# Mutating an antibody Fv against an archaeal DUF4258 protein

The surface that this antibody covers runs across two helices of its target, the loop joining them, and a second loop from further along the chain. It mixes hydrophobic side chains with acidic and basic ones. The target is a DUF4258 domain-containing protein from Archaea, possibly a single domain of it.

Target sequence: MRDIHSLPILFTTHAAMALLERFKLDLDEAKHCIKTARIEKPIEKDGSIGILQSSSGIYKIRFVCTIKRNTPVIITAEECQ

Starting Fv: VH: QVQLVQSGAELKKPGSSVKVSCKASGYTFTDHSINWVKQAPGQGLEWIGRILGLFGITHYNQDFKDKATLTVDKSTNTAYMELSSLRSEDTAVYYCARSYSFSGFDWGQGTLVTVSS VL: DIQMTQSPSTLSASVGDRVTITCKASENIKNFLSWYQQKPGKAPKLLIYGATSLHTGVPSRFSGSGSGTDFTLTISSLQPDDFATYYCGQRGYDPATFGQGTKVEVK

Predicted complex (target, then binder):
Amino acid sequence: MRDIHSLPILFTTHAAMALLERFKLDLDEAKHCIKTARIEKPIEKDGSIGILQSSSGIYKIRFVCTIKRNTPVIITAEECQ
Amino acid sequence: QVQLVQSGAELKKPGSSVKVSCKASGYTFTDHSINWVKQAPGQGLEWIGRILGLFGITHYNQDFKDKATLTVDKSTNTAYMELSSLRSEDTAVYYCARSYSFSGFDWGQGTLVTVSS
Amino acid sequence: DIQMTQSPSTLSASVGDRVTITCKASENIKNFLSWYQQKPGKAPKLLIYGATSLHTGVPSRFSGSGSGTDFTLTISSLQPDDFATYYCGQRGYDPATFGQGTKVEVK
Repeated sequence: MRDIHSLPILFTTHAAMALLERFKLDLDEAKHCIKTARIEKPIEKDGSIGILQSSSGIYKIRFVCTIKRNTPVIITAEECQ
Repeated sequence: QVQLVQSGAELKKPGSSVKVSCKASGYTFTDHSINWVKQAPGQGLEWIGRILGLFGITHYNQDFKDKATLTVDKSTNTAYMELSSLRSEDTAVYYCARSYSFSGFDWGQGTLVTVSS
Repeated sequence: DIQMTQSPSTLSASVGDRVTITCKASENIKNFLSWYQQKPGKAPKLLIYGATSLHTGVPSRFSGSGSGTDFTLTISSLQPDDFATYYCGQRGYDPATFGQGTKVEVK
């Protein structure tokens, strides 16, 4: 599995909107959360879905991500229940 | 160091428009939203809206949706707020502010917009 | 919209006094509360974020407490530099909203 914590991170438009609408988090704070996140589901190969879990303040956040061309891409973010 | 430098004071007539700039430095512009806040003379603070630098995603206070238009220029790390159809009640200091952590704002120096006949 | 109500609106105090300003939110805003200091002709300055966290460079005589709907800013021993207007604000929920301000002035 790739070490997503050490790579530059990209966000889709949908992920950026979800972070702002659901959590009022800008991408800098989201990158901080991702850097300290626990890997719930690793990305097995390019194009596969991975899941990271993190906390920011009182939020428990689930980041849905993939890797395309050696670059992690955040697809969406959701509140953990 | 983080800096938000706003354009200078504006004196405008009713019915005209004004575009205030906010040039950012000292951080990754595309990772933060720029917020805009109105402070009328002797009054408190009123949030106008925000715009995310990366994609230009906007969210407006409903009270300002027909008054303010927010844009960004990523090539110059500059956010803009345009106020349309100016009236005397639009006279205020307007601040741009960068998000700080999950709850705070770092503020620019403010821009006085005066609307008078 | 979440209403932020500060008490008192104006406070007269002397250097050395313990000053307490309260802020009440009309709905639960968790810890998404910040405190700002503003002097005439100046931009607001961030003091406290996340209800309790001291911003870098802010003197330790400032502190914040509370969560949910009831929040407090305390200045343990007022200094001459602390005469100003103080605002609470939340940006956890749209639209972001601010208290009406508390002016701390010389007794």

Residues are numbered sequentially along each chain, without an antibody numbering scheme. Every structure and binding effect described here is computed, and none is measured. Each variant is made from, and compared with, the best design so far, called the template.

## Heavy-chain I57→L / light-chain K30→N

Heavy-chain I57, in CDR-H2, rests on A16 and M17 of the first target helix, while light-chain K30, in CDR-L1, lies against target I58. The variant ranks lower. Its placement is too uncertain to reveal contacts, and either mutation could be responsible.

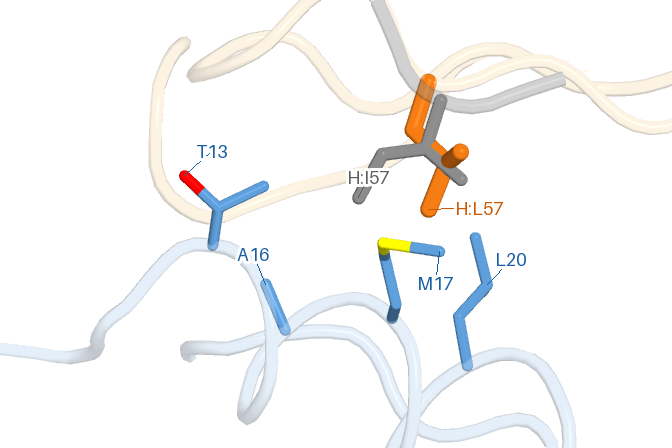
Heavy-chain I57→L beside target A16, M17 and L20, with the old side chain gray, the new one orange and target residues blue. The close-ups each come from a single predicted structure, whose polar contacts are dashed; some don't hold up in repeat predictions, and the text doesn't count them.

## Heavy-chain D31→S / F102→Y

Heavy-chain D31, in CDR-H1, makes backbone hydrogen bonds to target L27 and D28 and a salt bridge to target K31, although it lies near the like charge of D28. Heavy-chain F102, in CDR-H3, touches target G57. Predicted binding is much weaker, and no reliable complex emerges. Serine cannot keep the salt bridge, but the tyrosine may contribute to the loss too.

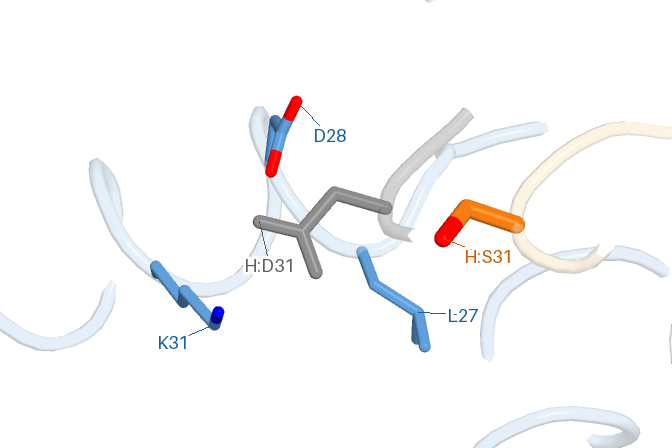
Heavy-chain D31→S with target L27, D28 and K31.

## Heavy-chain S33→Q / F55→L

Heavy-chain S33, in CDR-H1, hydrogen-bonds to target D26 through both side chain and backbone. Heavy-chain F55, in CDR-H2, covers target T12, T13 and A16. The pair is predicted to be neutral, so the template stays. Glutamine keeps the backbone bond and reaches the backbone of target K24, whereas leucine only grazes T13 and A16. Heavy-chain F102 also gains contact with target L25 and E29, so gains and losses may cancel.

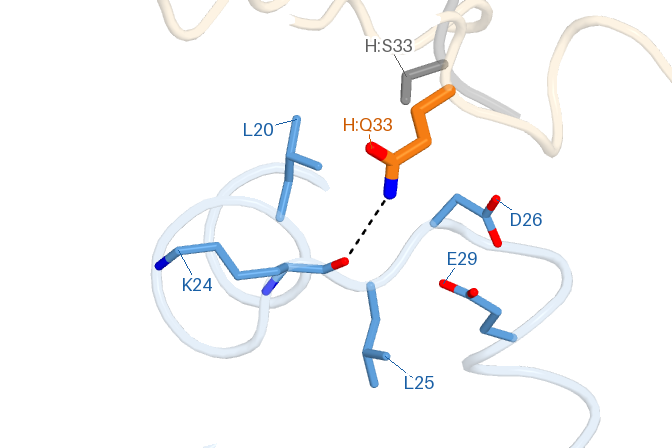
Heavy-chain S33→Q with target K24, L25 and D26.

## Heavy-chain F55→H / S99→R

Heavy-chain F55 lies over the start of the first target helix, and heavy-chain S99, in CDR-H3, hydrogen-bonds to target D26. The calculation disfavors this variant and cannot place it with confidence. Histidine may be too polar for the helix patch, or arginine too long for its site despite the complementary charge.

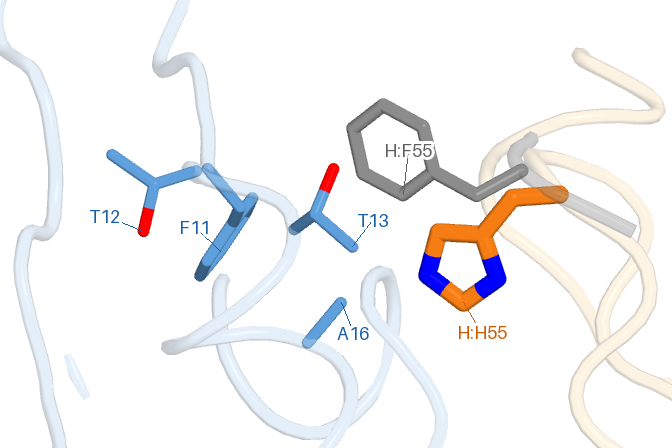
Heavy-chain F55→H with target T12, T13 and A16.

## Heavy-chain S101→N / light-chain F32→H

Heavy-chain S101, in CDR-H3, brushes target E29, and light-chain F32, in CDR-L1, sits against target I58 and Y59. The variant is expected to be a stronger binder and becomes the template. Histidine preserves the ring contacts and adds a hydrogen bond to Y59, while asparagine remains marginal. Heavy-chain F102 gains packing on target L25 and E29 and a backbone hydrogen bond to E29. The histidine's bond is a plausible source of the benefit, though neither mutation is isolated.

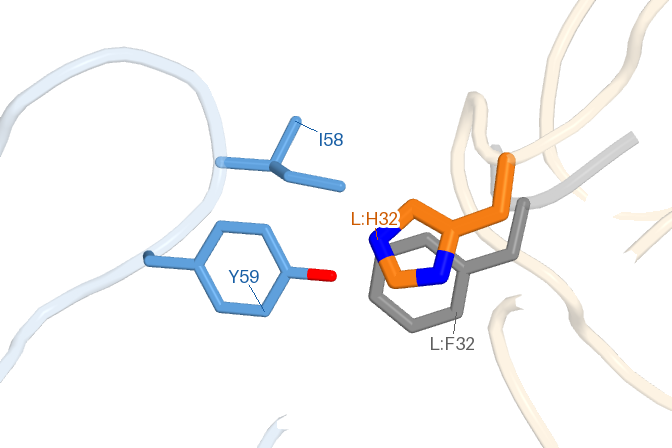
Light-chain F32→H with target I58 and Y59.

## Heavy-chain S33→K / light-chain G92→D

Heavy-chain S33 is bonded to target D26, and light-chain G92, in CDR-L3, lies just within reach of target K24. These mutations are predicted to be strongly deleterious, leaving no dependable pose. Each new charge is opposite to that of its target neighbor, but such pairing may be unable to offset the cost of shedding water in a confined site.

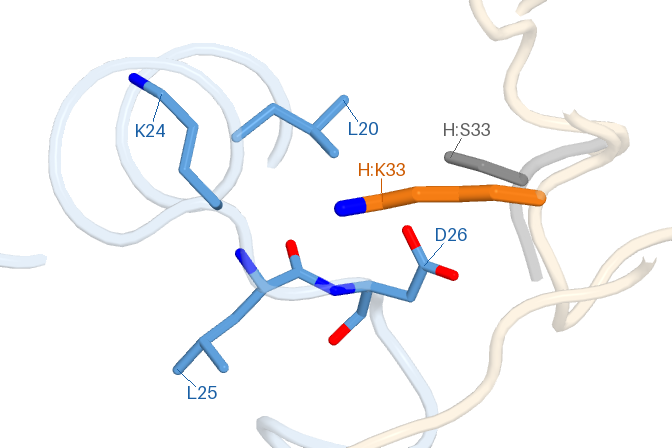
Heavy-chain S33→K, laid onto the template's pose, with target K24, L25 and D26.

## Heavy-chain N101→K / light-chain G92→Y

Heavy-chain N101 and light-chain G92 make only glancing contact, with target E29 and K24 respectively. Predicted binding is weaker. Residue 101 now makes a backbone hydrogen bond to E29, the tyrosine meets target Y59, and polar contacts appear at target E21 and K24. However, heavy-chain I57 and H59 leave target L20, and heavy-chain F102 leaves target L25. The lost hydrophobic packing may outweigh the additions.

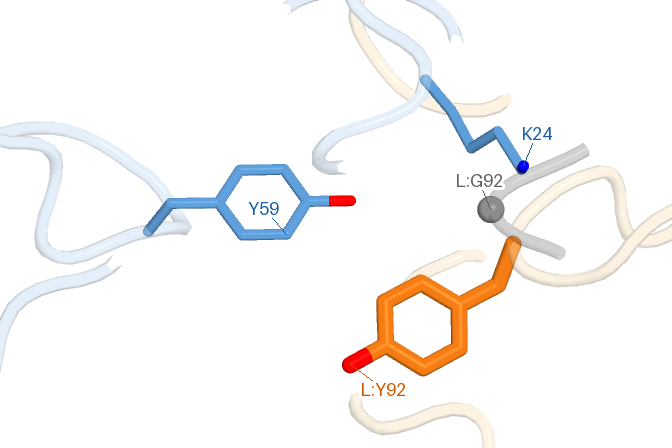
Light-chain G92→Y with target K24 and Y59.

## Heavy-chain F102→Y

In this template, heavy-chain F102 nestles among target L25, E29, H32, C33 and Y59. The single mutation ranks lower. Tyrosine keeps L25 and the backbone bond to E29 and picks up target I58, but loses the rest of the packing. Its hydroxyl is the only addition, which suggests that the site has little room for a polar tip on the ring.

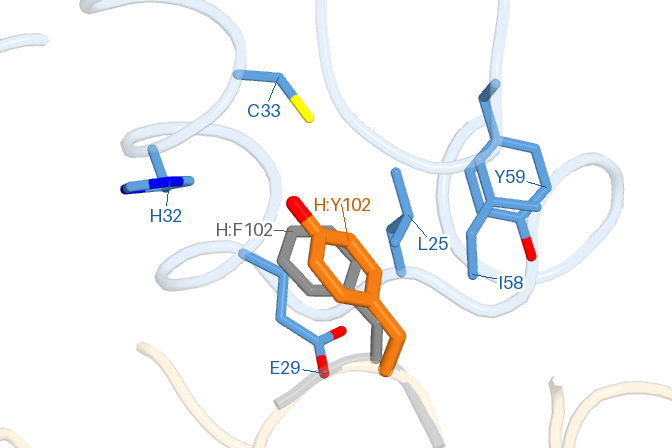
Heavy-chain F102→Y with target L25, E29, H32, C33, I58 and Y59.

## Heavy-chain H32→Y / light-chain H32→F

Heavy-chain H32, in CDR-H1, leans on target D28. Light-chain H32 contacts target I58 and hydrogen-bonds to target Y59. The variant is expected to be a far weaker binder, and its position is unresolved. Phenylalanine cannot make that hydrogen bond, but it was accommodated in the starting design, so the bulkier tyrosine beside D28 may share the responsibility.

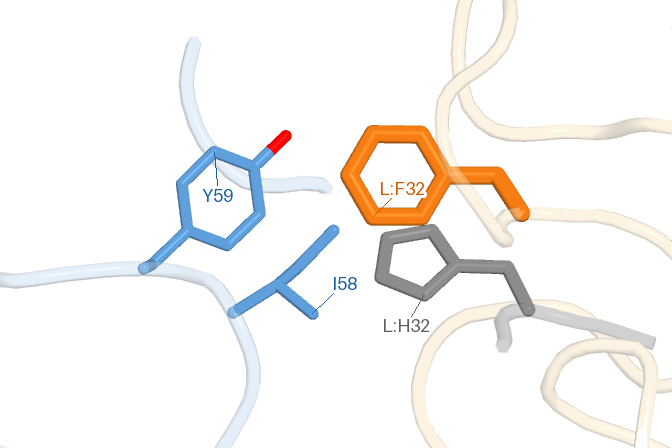
Light-chain H32→F with target I58 and Y59.

## Heavy-chain S99→N / light-chain K30→G

Heavy-chain S99 now only skims target D26, and light-chain K30 has no consistent partner. The calculation favors this variant, which is carried forward as the template. Asparagine packs against and hydrogen-bonds to both D26 and E29 of the target, while glycine lightly touches target I58. Heavy-chain F102 gains target S56, although it and light-chain H32 lose their packing on target Y59. An amide reaching two acidic residues is the likeliest explanation, but removing the lysine could also help.

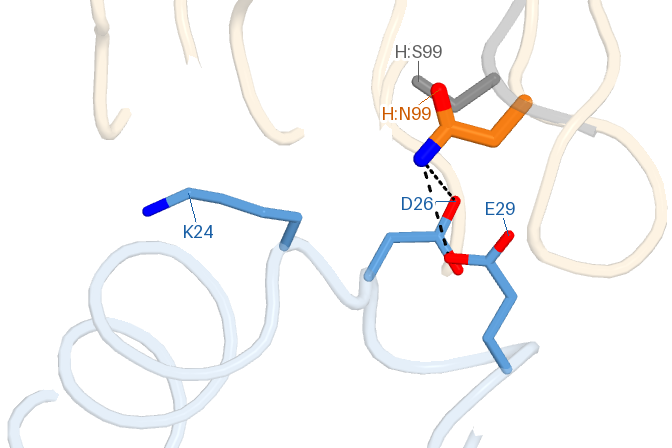
Heavy-chain S99→N with target K24, D26 and E29.

## Heavy-chain F55→I / light-chain N31→H

Heavy-chain F55 still covers target T12, T13 and A16, and light-chain N31, in CDR-L1, grazes target G57. The pair is predicted to be deleterious. Isoleucine makes only faint contact with the helix, and histidine finds no lasting partner. Heavy-chain L52 also loses target L27, and heavy-chain I57 loses target A16 and L20. Removing the broad ring may loosen CDR-H2 as a whole, though the histidine's share is unknown.

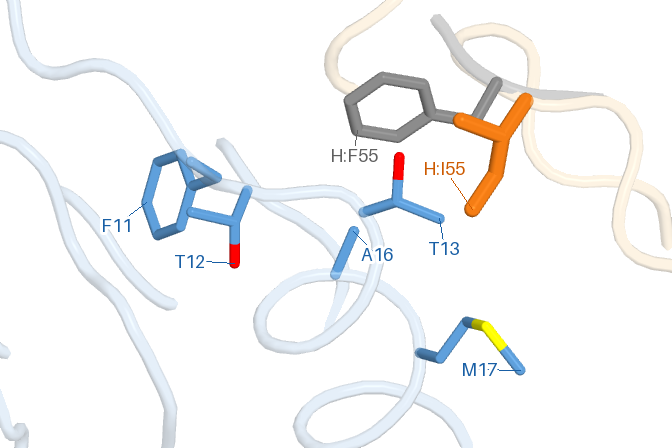
Heavy-chain F55→I with target T12, T13, A16 and M17.

## Light-chain G30→P / R91→E

Light-chain G30 is barely in contact with target I58, whereas light-chain R91, in CDR-L3, forms a salt bridge with target E29. The variant ranks far lower and yields no trustworthy complex. Glutamate probably turns an attraction into a repulsion, and proline may additionally constrain CDR-L1.

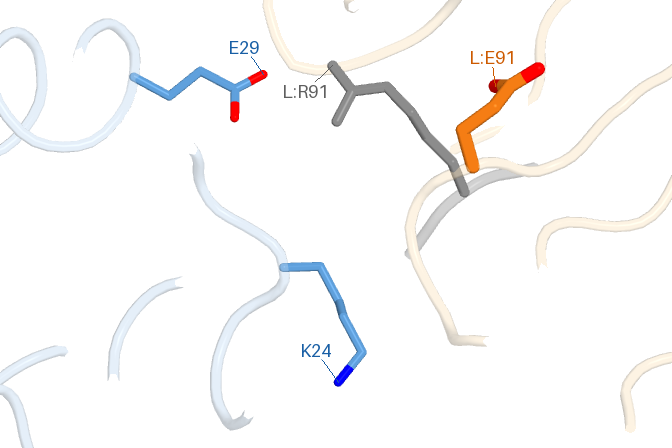
Light-chain R91→E with target K24 and E29.

## Heavy-chain I57→R / F102→L

Heavy-chain I57 spans target A16, M17 and L20, and heavy-chain F102 contacts target L25, E29, C33 and S56. The expected result is a weaker binder. Arginine gains a salt bridge to target E21 but, of the old contacts, keeps only L20. Leucine loses both L25 and the backbone bond to E29, and heavy-chain L52 leaves target L27. The new ion pair apparently does not compensate for thinner hydrophobic coverage.

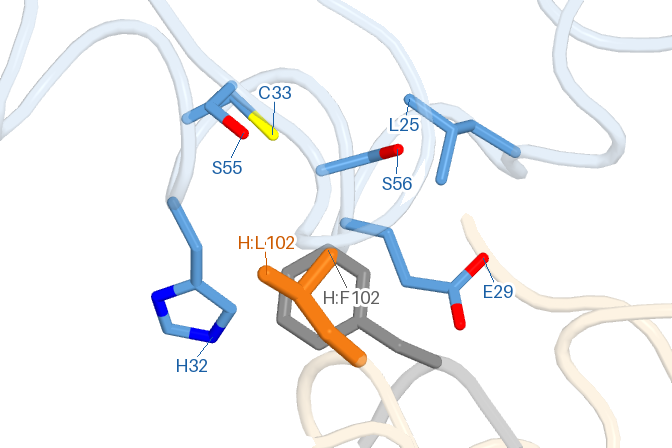
Heavy-chain F102→L with target L25, E29, C33 and S56.

## Heavy-chain F102→E / light-chain R91→D

Both original residues engage target E29, heavy-chain F102 through packing and a backbone bond, and light-chain R91 through its charge. The calculation strongly disfavors the variant and finds no convincing pose. Placing two carboxylates near E29, while removing a ring and a salt bridge, probably costs both electrostatic and shape complementarity.

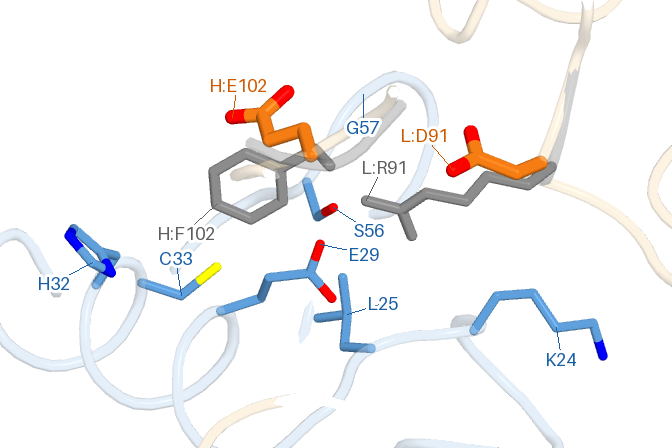
Heavy-chain F102→E / light-chain R91→D, laid onto the template's pose, with target K24, L25, E29 and C33.

## Heavy-chain I57→L

Heavy-chain I57, lying on target A16, M17 and L20, is here replaced on its own. Predicted binding is weaker. Leucine touches the same three residues, so the contacts do not explain the result. Isoleucine's branching close to the backbone may better suit the helix surface or the shape of CDR-H2.

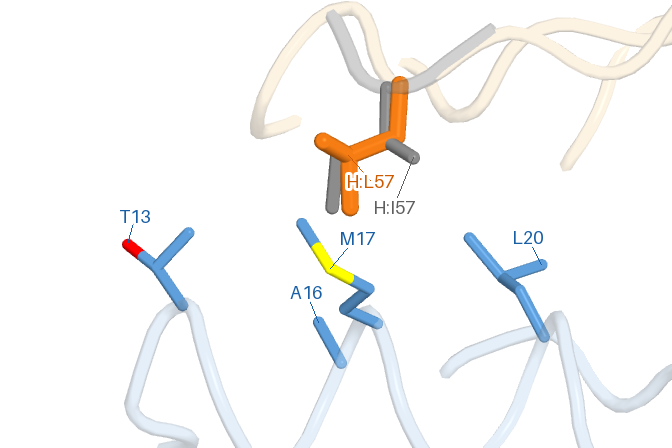
Heavy-chain I57→L with target A16, M17 and L20.

## Heavy-chain F55→L / I57→L

Together, heavy-chain F55 and I57 cover the target from T12 to L20. The double mutation is predicted to be strongly deleterious. Heavy-chain L55 makes only slight contact and L57 loses target A16, while heavy-chain L52, H59 and N99 lose contacts with target L27, E21 and D26 respectively. The drop exceeds that of I57→L alone on the same template, implying that the ring matters here, even though F55→L was tolerated alongside heavy-chain S33→Q.

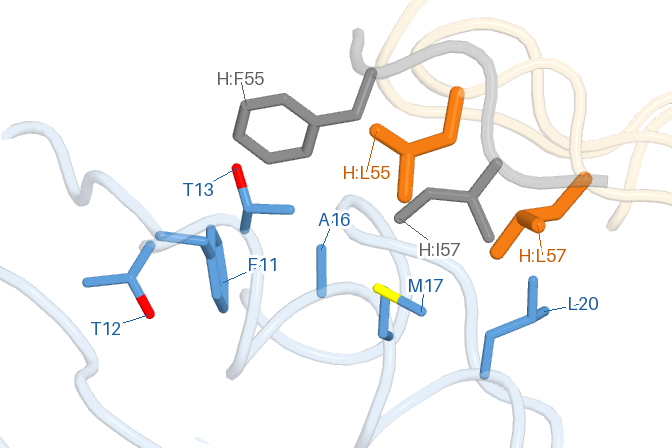
Heavy-chain F55→L / I57→L with target T12, T13, A16, M17 and L20.

## Heavy-chain S33→A

In the current template, heavy-chain S33 bonds to target D26 only through its backbone. The mutation is predicted to be beneficial and is retained. Alanine keeps that bond, and light-chain H32 gains one to the backbone of target S56. With heavy-chain N99 now beside D26, the serine hydroxyl may have become an unpaired polar group that is better removed.

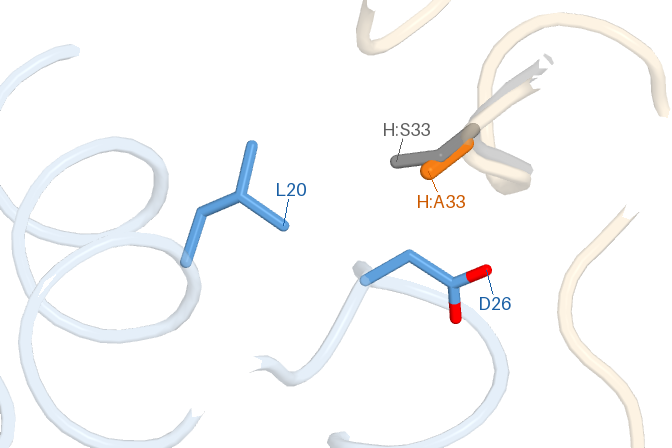
Heavy-chain S33→A with target L20 and D26.

## The resulting design

The best design carries heavy-chain S33→A / S99→N / S101→N and light-chain K30→G / F32→H. It ranks far higher than the starting Fv, with a moderately confident predicted interface.

Final Fv: VH: QVQLVQSGAELKKPGSSVKVSCKASGYTFTDHAINWVKQAPGQGLEWIGRILGLFGITHYNQDFKDKATLTVDKSTNTAYMELSSLRSEDTAVYYCARNYNFSGFDWGQGTLVTVSS VL: DIQMTQSPSTLSASVGDRVTITCKASENIGNHLSWYQQKPGKAPKLLIYGATSLHTGVPSRFSGSGSGTDFTLTISSLQPDDFATYYCGQRGYDPATFGQGTKVEVK

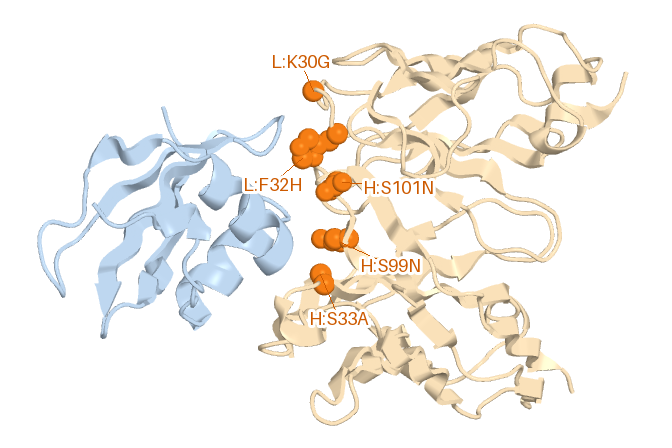
The final complex, with the target pale blue, the binder pale orange and side chains that differ from the start as orange spheres.

## What the predictions favor

Along the target's T12–L20 stretch and L27, the predictions favor continuous hydrophobic coverage from heavy-chain L52, L54, F55 and I57, particularly the ring at 55 and the isoleucine at 57. The site around target L25 and C33 prefers phenylalanine at heavy-chain 102.

Around target D26 and E29, the favored arrangement is alanine at heavy-chain 33, an amide at heavy-chain 99 and arginine at light-chain 91. Heavy-chain D31 and light-chain D94 pair with target K31 and K24, and light-chain H32 offers the S56–Y59 loop a ring that can hydrogen-bond. Only the preferences at heavy-chain 33, 57 and 102 rest on single mutations, so the others are less certain.

The calculations argue against acidic side chains near target E29, a hydroxyl on the heavy-chain 102 ring, and long charged residues at heavy-chain 33 or 99. They also disfavor variants that enlarge light-chain G92, and those that gain a salt bridge at the expense of hydrophobic packing.